# Designing a minibinder against a DUF5678 domain-containing protein

The target was a DUF5678 domain-containing protein from Bacteria candidate phyla.

Target sequence: MNQREDTDIYQNVNIHHIASEGRKIYDRIKEKYIAEKGKFLAIDIESSDVFLGDSNSEAVEVAKNKYPDHVFYVVRIGYSAAERLASMAL

Starting binder sequence: MRIVERREGDTDFVEVRDGRNRLLLQLQLDRRRRRVVLVVGPPTDPGFDASLDALQQAYNDYVRRLLQ

Structure prediction before any mutation:
Amino acid sequence: MNQREDTDIYQNVNIHHIASEGRKIYDRIKEKYIAEKGKFLAIDIESSDVFLGDSNSEAVEVAKNKYPDHVFYVVRIGYSAAERLASMAL
Amino acid sequence: MRIVERREGDTDFVEVRDGRNRLLLQLQLDRRRRRVVLVVGPPTDPGFDASLDALQQAYNDYVRRLLQ
């Protein structure tokens, strides 16, 4: 492993960029996923690929099989902010 | 808004919550695999940028403490 990885472990992560691009991708495709309301979608903003899962961890696990070093934008399908809060607080 | 930091196994969480302790945004950090997961719901436009700013600052601060 490269020694730079100790200082790069947490990489500079631009959360605004990830969320902005991920939201654009989700808005384009969300109508395809109406039947999957309540599931999670991991979005890779570099490829525009999306990965479905029953939890955020499952969605990301599927996504990292293809893109092991990418950071993903994860949404819960079909939920507004208020609905998301109730559902995620379980 | 409030920031919550917690650790479960090899995963660190940095969260933005509202005044009722409801989750607005969550970032997951896999310390073993050096992977960040950003968990975001589709919010209304008002307050979304402020919540992202808060998460960005909390993440930067958390990482700075880890590297001390």

All structures and binding effects described here were predicted by computation, and none is an experimental finding.

## The binder's helix and sheet

The first candidate made the change Q56E in the binder's helix, where glutamine lay against target I15 and hydrogen-bonded to the backbone of target V13 and I15. Predicted binding was reduced. Glutamate touched target H16 but made neither bond, probably because it cannot donate hydrogen bonds as an amide can. The starting design remained the current lead.

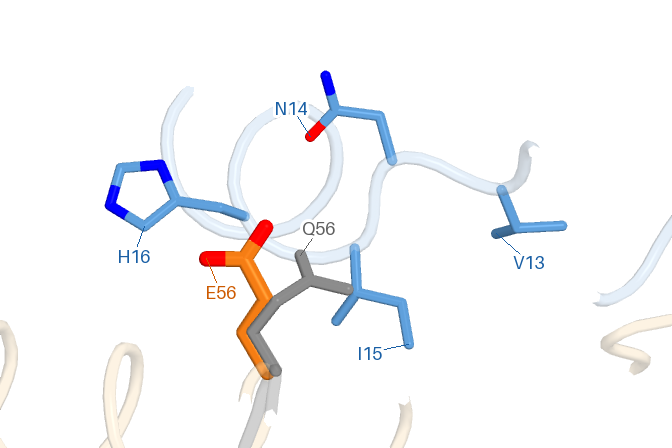
Q56E beside target V13, N14, I15 and H16, with the old side chain gray, the new one orange and target residues blue. In every panel, a dashed line is a polar contact in that particular model; some don't hold up in repeat predictions, and the text doesn't count them.

Next came R31W in a loop and V37L in strand 4. The arginine had grazed target Y10, and the valine had rested on target V60. Predicted binding was essentially unchanged, and neither was kept. In a shifted pose, tryptophan found no stable partner and leucine only brushed target K64 and H70 to F72, so the extra bulk apparently filled no pocket.

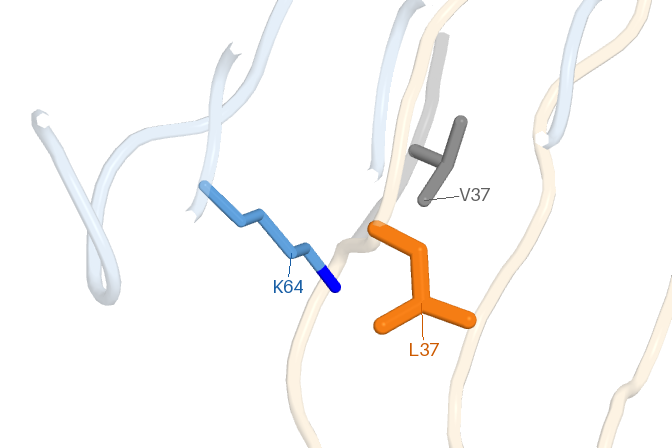
V37L near target K64, with the old binder laid onto the new pose.

V36W enlarged a strand 4 residue that contacted target V71. This made no real difference to predicted binding, and valine stayed. The binder shifted, and W36 reached target I9, V13 and V71 while pairing with the backbone of target F72. The site seemed to have room for a large ring without rewarding it.

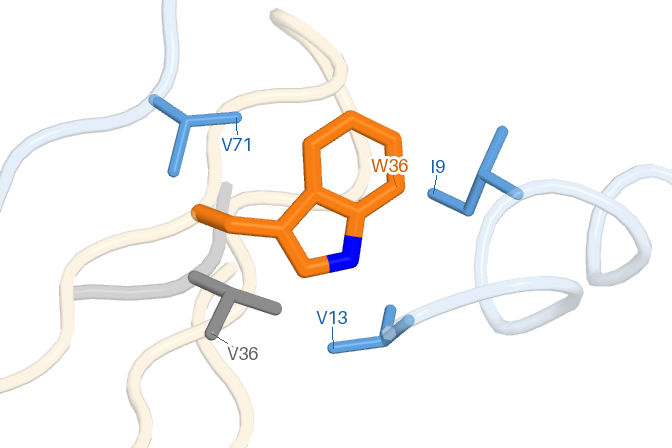
V36W with target I9, V13 and V71.

L55P replaced a helix leucine that leaned on target I15. Predicted binding was reduced, so the change was dropped. Proline made no lasting contact, and the pose moved. Lost hydrophobic packing could explain this, as could proline's tendency to disrupt a helix.

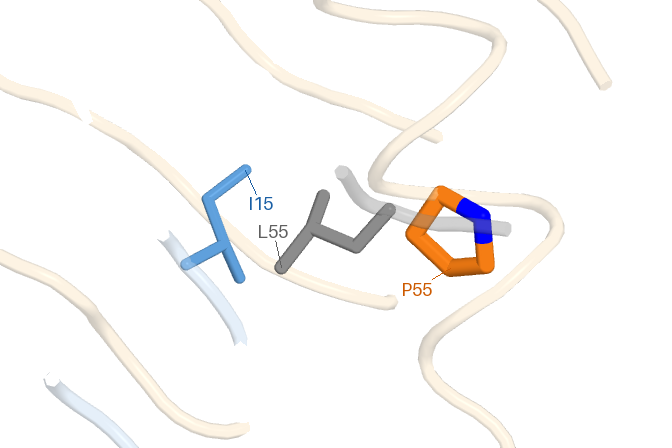
L55P beside target I15.

In strand 3, L24M altered a residue that only skimmed target R84. Predicted binding stayed about level, and the current lead stood. Methionine had no consistent target contact, suggesting a peripheral position.

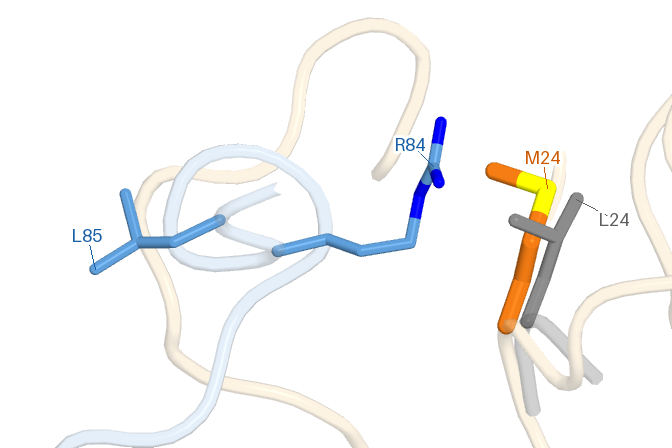
L24M near target R84 and L85.

## The target's H16 helix and Y10 region

L52E put an acid in the binder's helix where leucine had covered target H16 and A19. Predicted binding improved, and this candidate became the current lead. In an adjusted pose, E52 formed a salt bridge with target R23, hydrogen-bonded to H16 and lay against I15. Binder R34 also gained a salt bridge to target D8. Glutamate probably suited this border, its methylenes resting on a nonpolar surface while its charged tip reached polar partners.

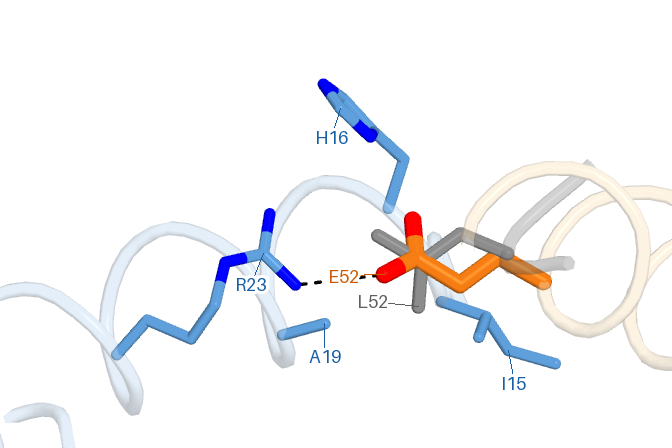
L52E with target I15, H16, A19 and R23.

L29M changed a strand 3 leucine that now made only glancing contact with target I9. Predicted binding was effectively unchanged, so leucine was retained. Methionine settled against target Y10 while binder P43 lost target Y79, perhaps an even trade.

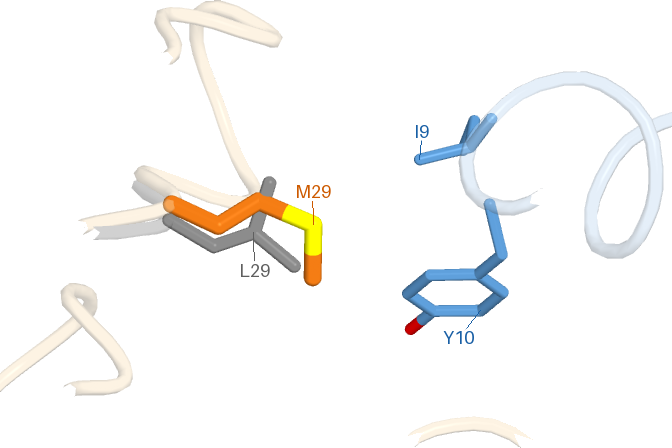
L29M beside target I9 and Y10.

The following candidate combined L29Y, at that same position, with L66F, whose helix leucine lay on target Y10. Predicted binding was greatly reduced, and both were discarded. Y29 contacted target I9 and Y10, but F66 had no stable partner, and the displaced binder lost its bridge from R34 to target D8. The rings may have fitted poorly, although neither could be blamed individually.

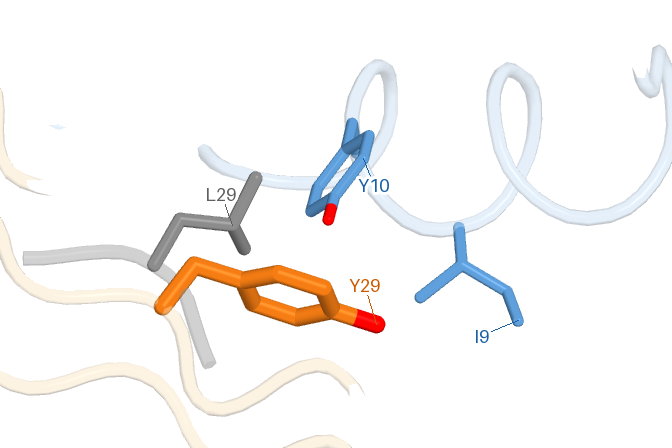
L29Y with target I9 and Y10.

R31Y removed a loop arginine now touching target I9, while E52K reversed the charge paired with target R23. The pair sharply reduced predicted binding and was not kept. The pose shifted and tyrosine made no sustained contact. Lysine lay on target H16 and A19 and hydrogen-bonded to S20, but could not bridge to R23. Charge reversal was a likely contributor, though the loop change may have mattered too.

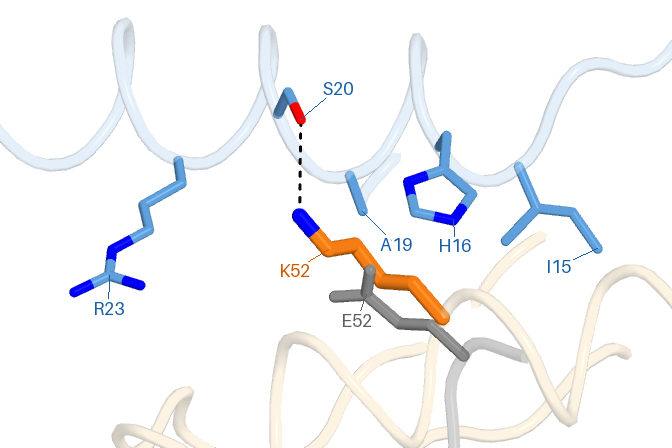
E52K among target I15, H16, A19, S20 and R23.

E52S, made alone, shortened the residue that reached target I15, H16 and R23. Predicted binding was again much reduced, and glutamate stayed. Serine held none of these contacts, and although binder D45 took up a salt bridge with R23 in the shifted pose, it did not compensate. This single change showed the importance of position 52, probably through both reach and charge.

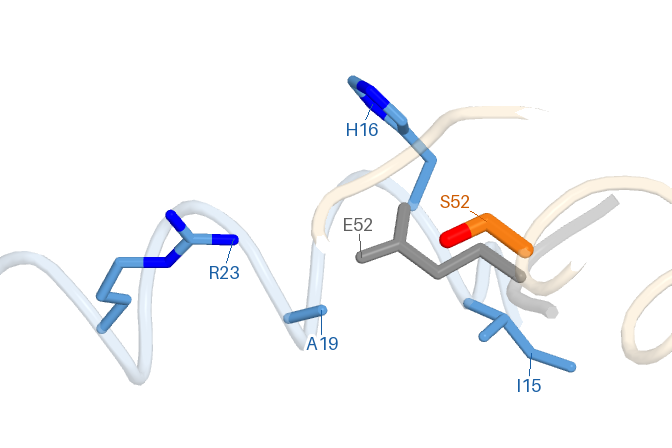
E52S with target I15, H16, A19 and R23.

## Around target V13 and I15

L55D and Y59F changed helix residues that rested on target I15 and V13, respectively. Predicted binding was severely reduced, leaving the current lead in place. No reliable bound arrangement emerged, so new contacts could not be read. Placing a charge against I15 seemed the likelier problem than losing a hydroxyl, but the two were not separated.

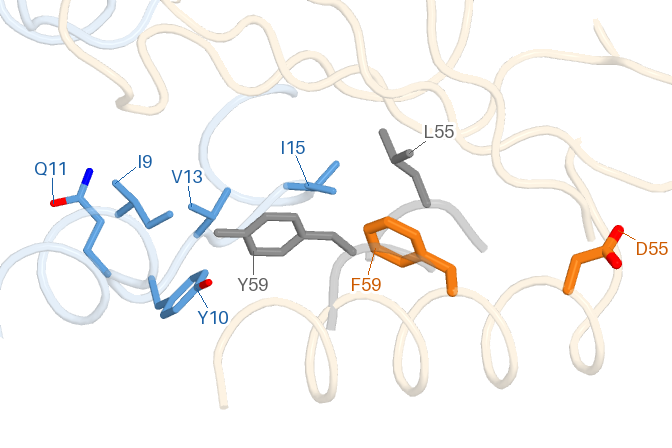
Y59F and L55D laid onto the earlier design's pose, near target I9, Y10, Q11, V13 and I15.

E52R replaced the partner of target R23, and Y59Q replaced the ring on target V13. With both, predicted binding was reduced, and neither was carried forward. The binder moved, with R52 touching target H16 and A19 and hydrogen-bonding to S20. Q59 contacted target N12, V13 and I15 and bonded to the V13 backbone. These additions may have partly offset the missing salt bridge.

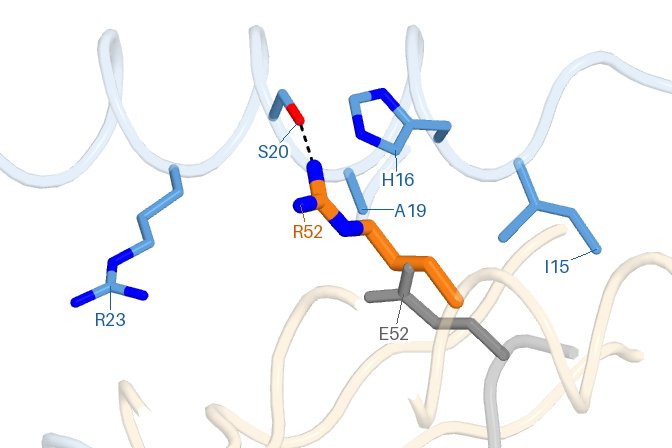
E52R among target I15, H16, A19, S20 and R23.

E52D shortened the acid that engaged target I15, H16 and R23, and L67K replaced a helix leucine that grazed target Y10. A large reduction in predicted binding followed, so both were set aside. In the altered pose, K67 touched target Q11. Aspartate still bridged to R23 but lost the I15 contact and the hydrogen bond to H16. Negative charge alone may therefore be insufficient, although L67K clouded the comparison.

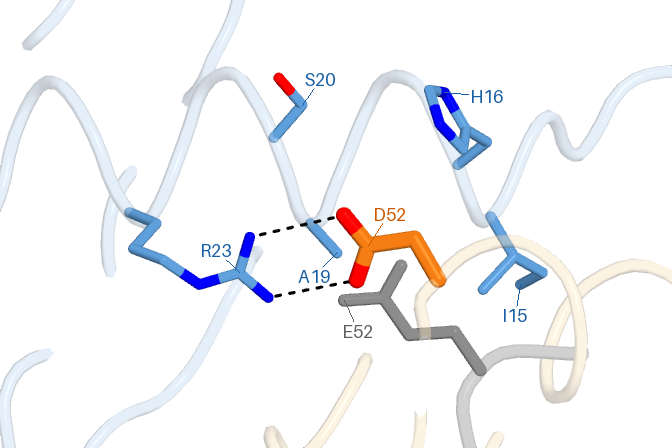
E52D with target I15, H16, A19, S20 and R23.

L27I changed a strand 3 residue lying on target V13 and I15. It came with L38R in strand 4, where leucine nestled among target I15, I18, A19 and Y73 and paired with the backbone of F72 and V74. Predicted binding was drastically reduced, and the candidate was dropped. The complex could not be placed with confidence. Burying arginine in that hydrophobic pocket was a plausible cause, though the branching of isoleucine could have contributed.

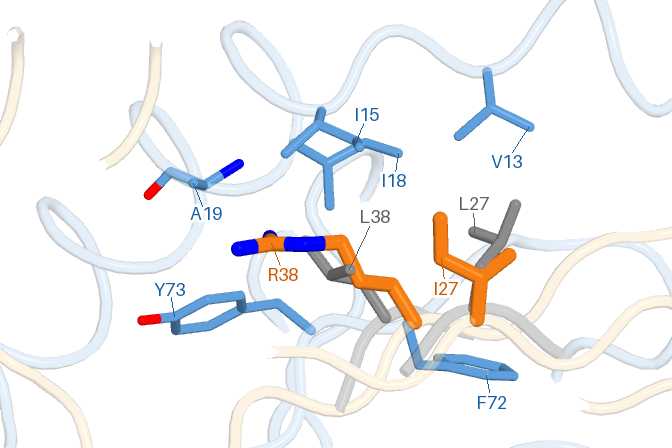
L38R and L27I with target V13, I15, I18, A19, F72 and Y73.

E52V and Q56M made two helix positions nonpolar. E52 had bonded to target H16 and R23, and Q56 to the backbone of target V13 and I15. Predicted binding was strongly reduced, and the current lead stood. Valine touched target H16 and A19, and methionine touched H16, but those polar bonds were gone. Nonpolar contact apparently could not substitute for them.

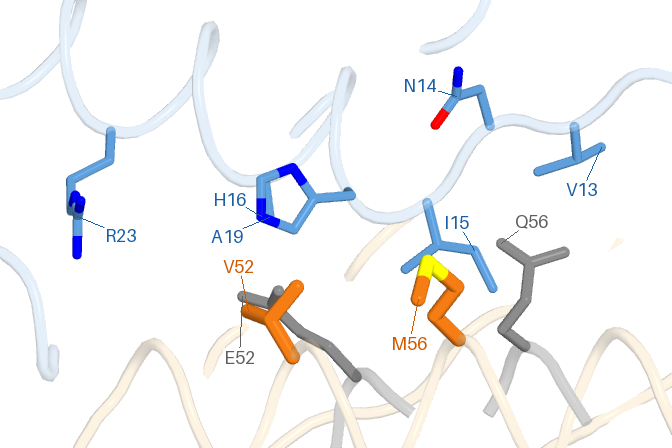
E52V and Q56M near target V13, N14, I15, H16, A19 and R23.

## Strand 4 and the helix face

R35S and V36I changed neighbors in strand 4. R35 had contacted target K64 and F72 and bonded to the P68 backbone, bringing its positive charge close to that of K64. V36 had touched target V13 and V71 and paired with the F72 backbone. Predicted binding improved, making this the current lead.

Serine still touched K64, while isoleucine kept valine's contacts and added backbone pairing with target H70. Binder D30 gained a salt bridge to target K64, and binder R33 one to target E61, though R34 lost target D8. Relieved repulsion and longer strand pairing were both plausible reasons, and neither change could take sole credit.

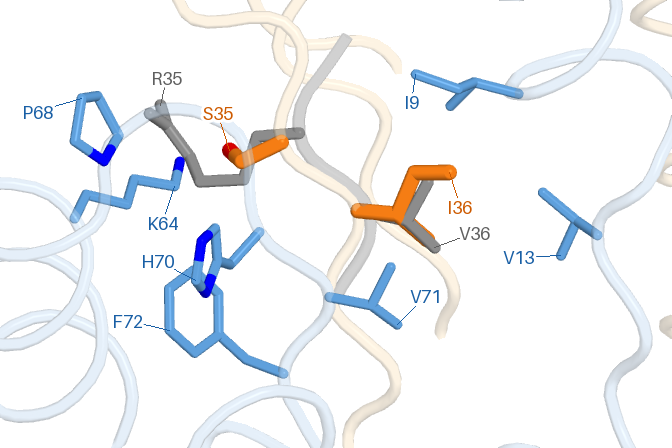
V36I and R35S with target I9, V13, K64, P68, H70, V71 and F72.

R33Y replaced the loop arginine that bridged to target E61 and lay against K64 and P68. Alongside it, L38K replaced the leucine seated on target I15, I18 and A19. Predicted binding was greatly reduced, and both were abandoned. No dependable pose was found. As with L38R, a charge in the hydrophobic pocket was the natural suspect, but the loss of R33 may have added to the damage.

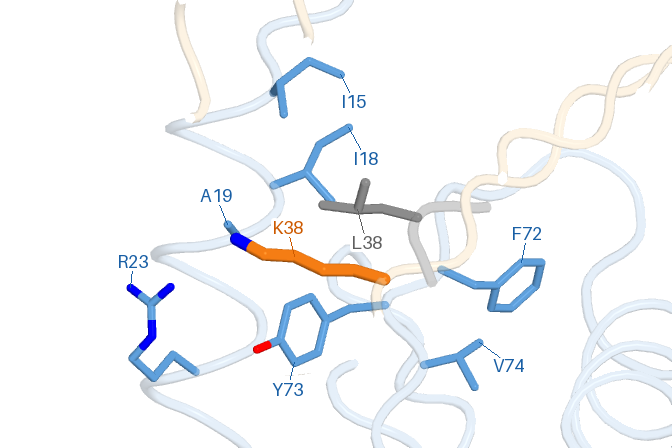
L38K laid onto the earlier design's pose, near target I15, I18, A19, R23, F72, Y73 and V74.

V40I enlarged a strand 4 residue that rested on target Y73 and paired with the V74 backbone. Predicted binding was about the same, and valine was kept. Isoleucine preserved both interactions, suggesting that either branched side chain served. New contacts between binder residues 33 to 35 and target D69 brought no evident benefit.

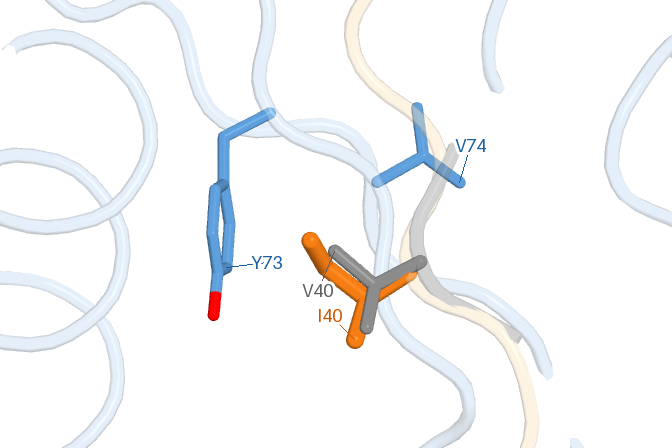
V40I beside target Y73 and V74.

A54V altered a helix residue with no regular target contact. It was joined by Y59L, whose tyrosine now touched target Y10 and V13 and bonded to the Y10 backbone. Predicted binding improved, and both changes entered the current lead. V54 remained clear of the target, L59 retained only V13, and binder P43 gained target R84. The contacts did not readily explain the gain, and neither change was tested alone.

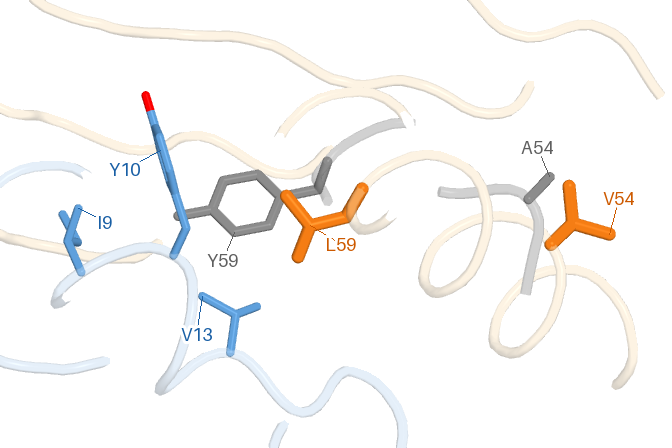
Y59L and A54V with target I9, Y10 and V13.

## What the target wants from a binder

The best design carried R35S, V36I, L52E, A54V and Y59L, and its predicted binding was greatly improved over the start, with a confidently modelled interface.

Final binder sequence: MRIVERREGDTDFVEVRDGRNRLLLQLQLDRRRRSIVLVVGPPTDPGFDASEDVLQQALNDYVRRLLQ

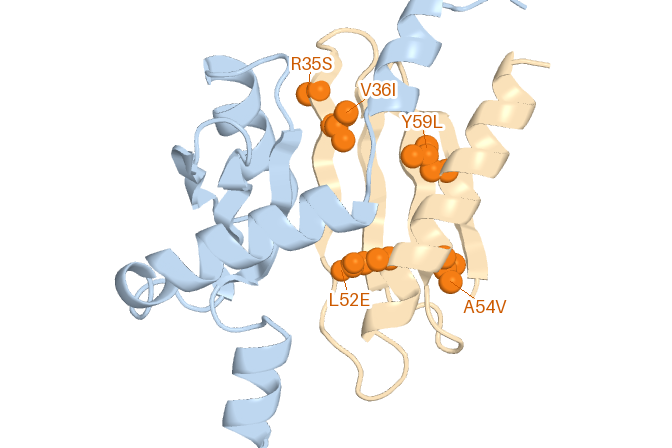
The final complex, with the target pale blue, the binder pale orange and side chains that differ from the start as orange spheres.

The predictions favored a binder strand pairing with the target backbone at H70, F72 and V74, through binder I36, L38 and V40. Around it they favored aliphatic side chains: L38 in the pocket formed by target I15, I18, A19 and Y73, with L27, L55 and L59 covering target V13 and I15.

In the binder's helix, glutamate was the best residue tried at 52, reaching target H16 and R23, and glutamine at 56 supplied bonds to the target backbone. Near target K64, the favored arrangement had a small serine at binder position 35 and an acid, D30, within reach.

The predictions argued against proline at 55, glutamate at 56 and serine at 52. From paired changes, and so less certainly, they also disfavored charges at 38 or 55, basic residues, aspartate or valine at 52, and aromatic rings at 29 and 66 together.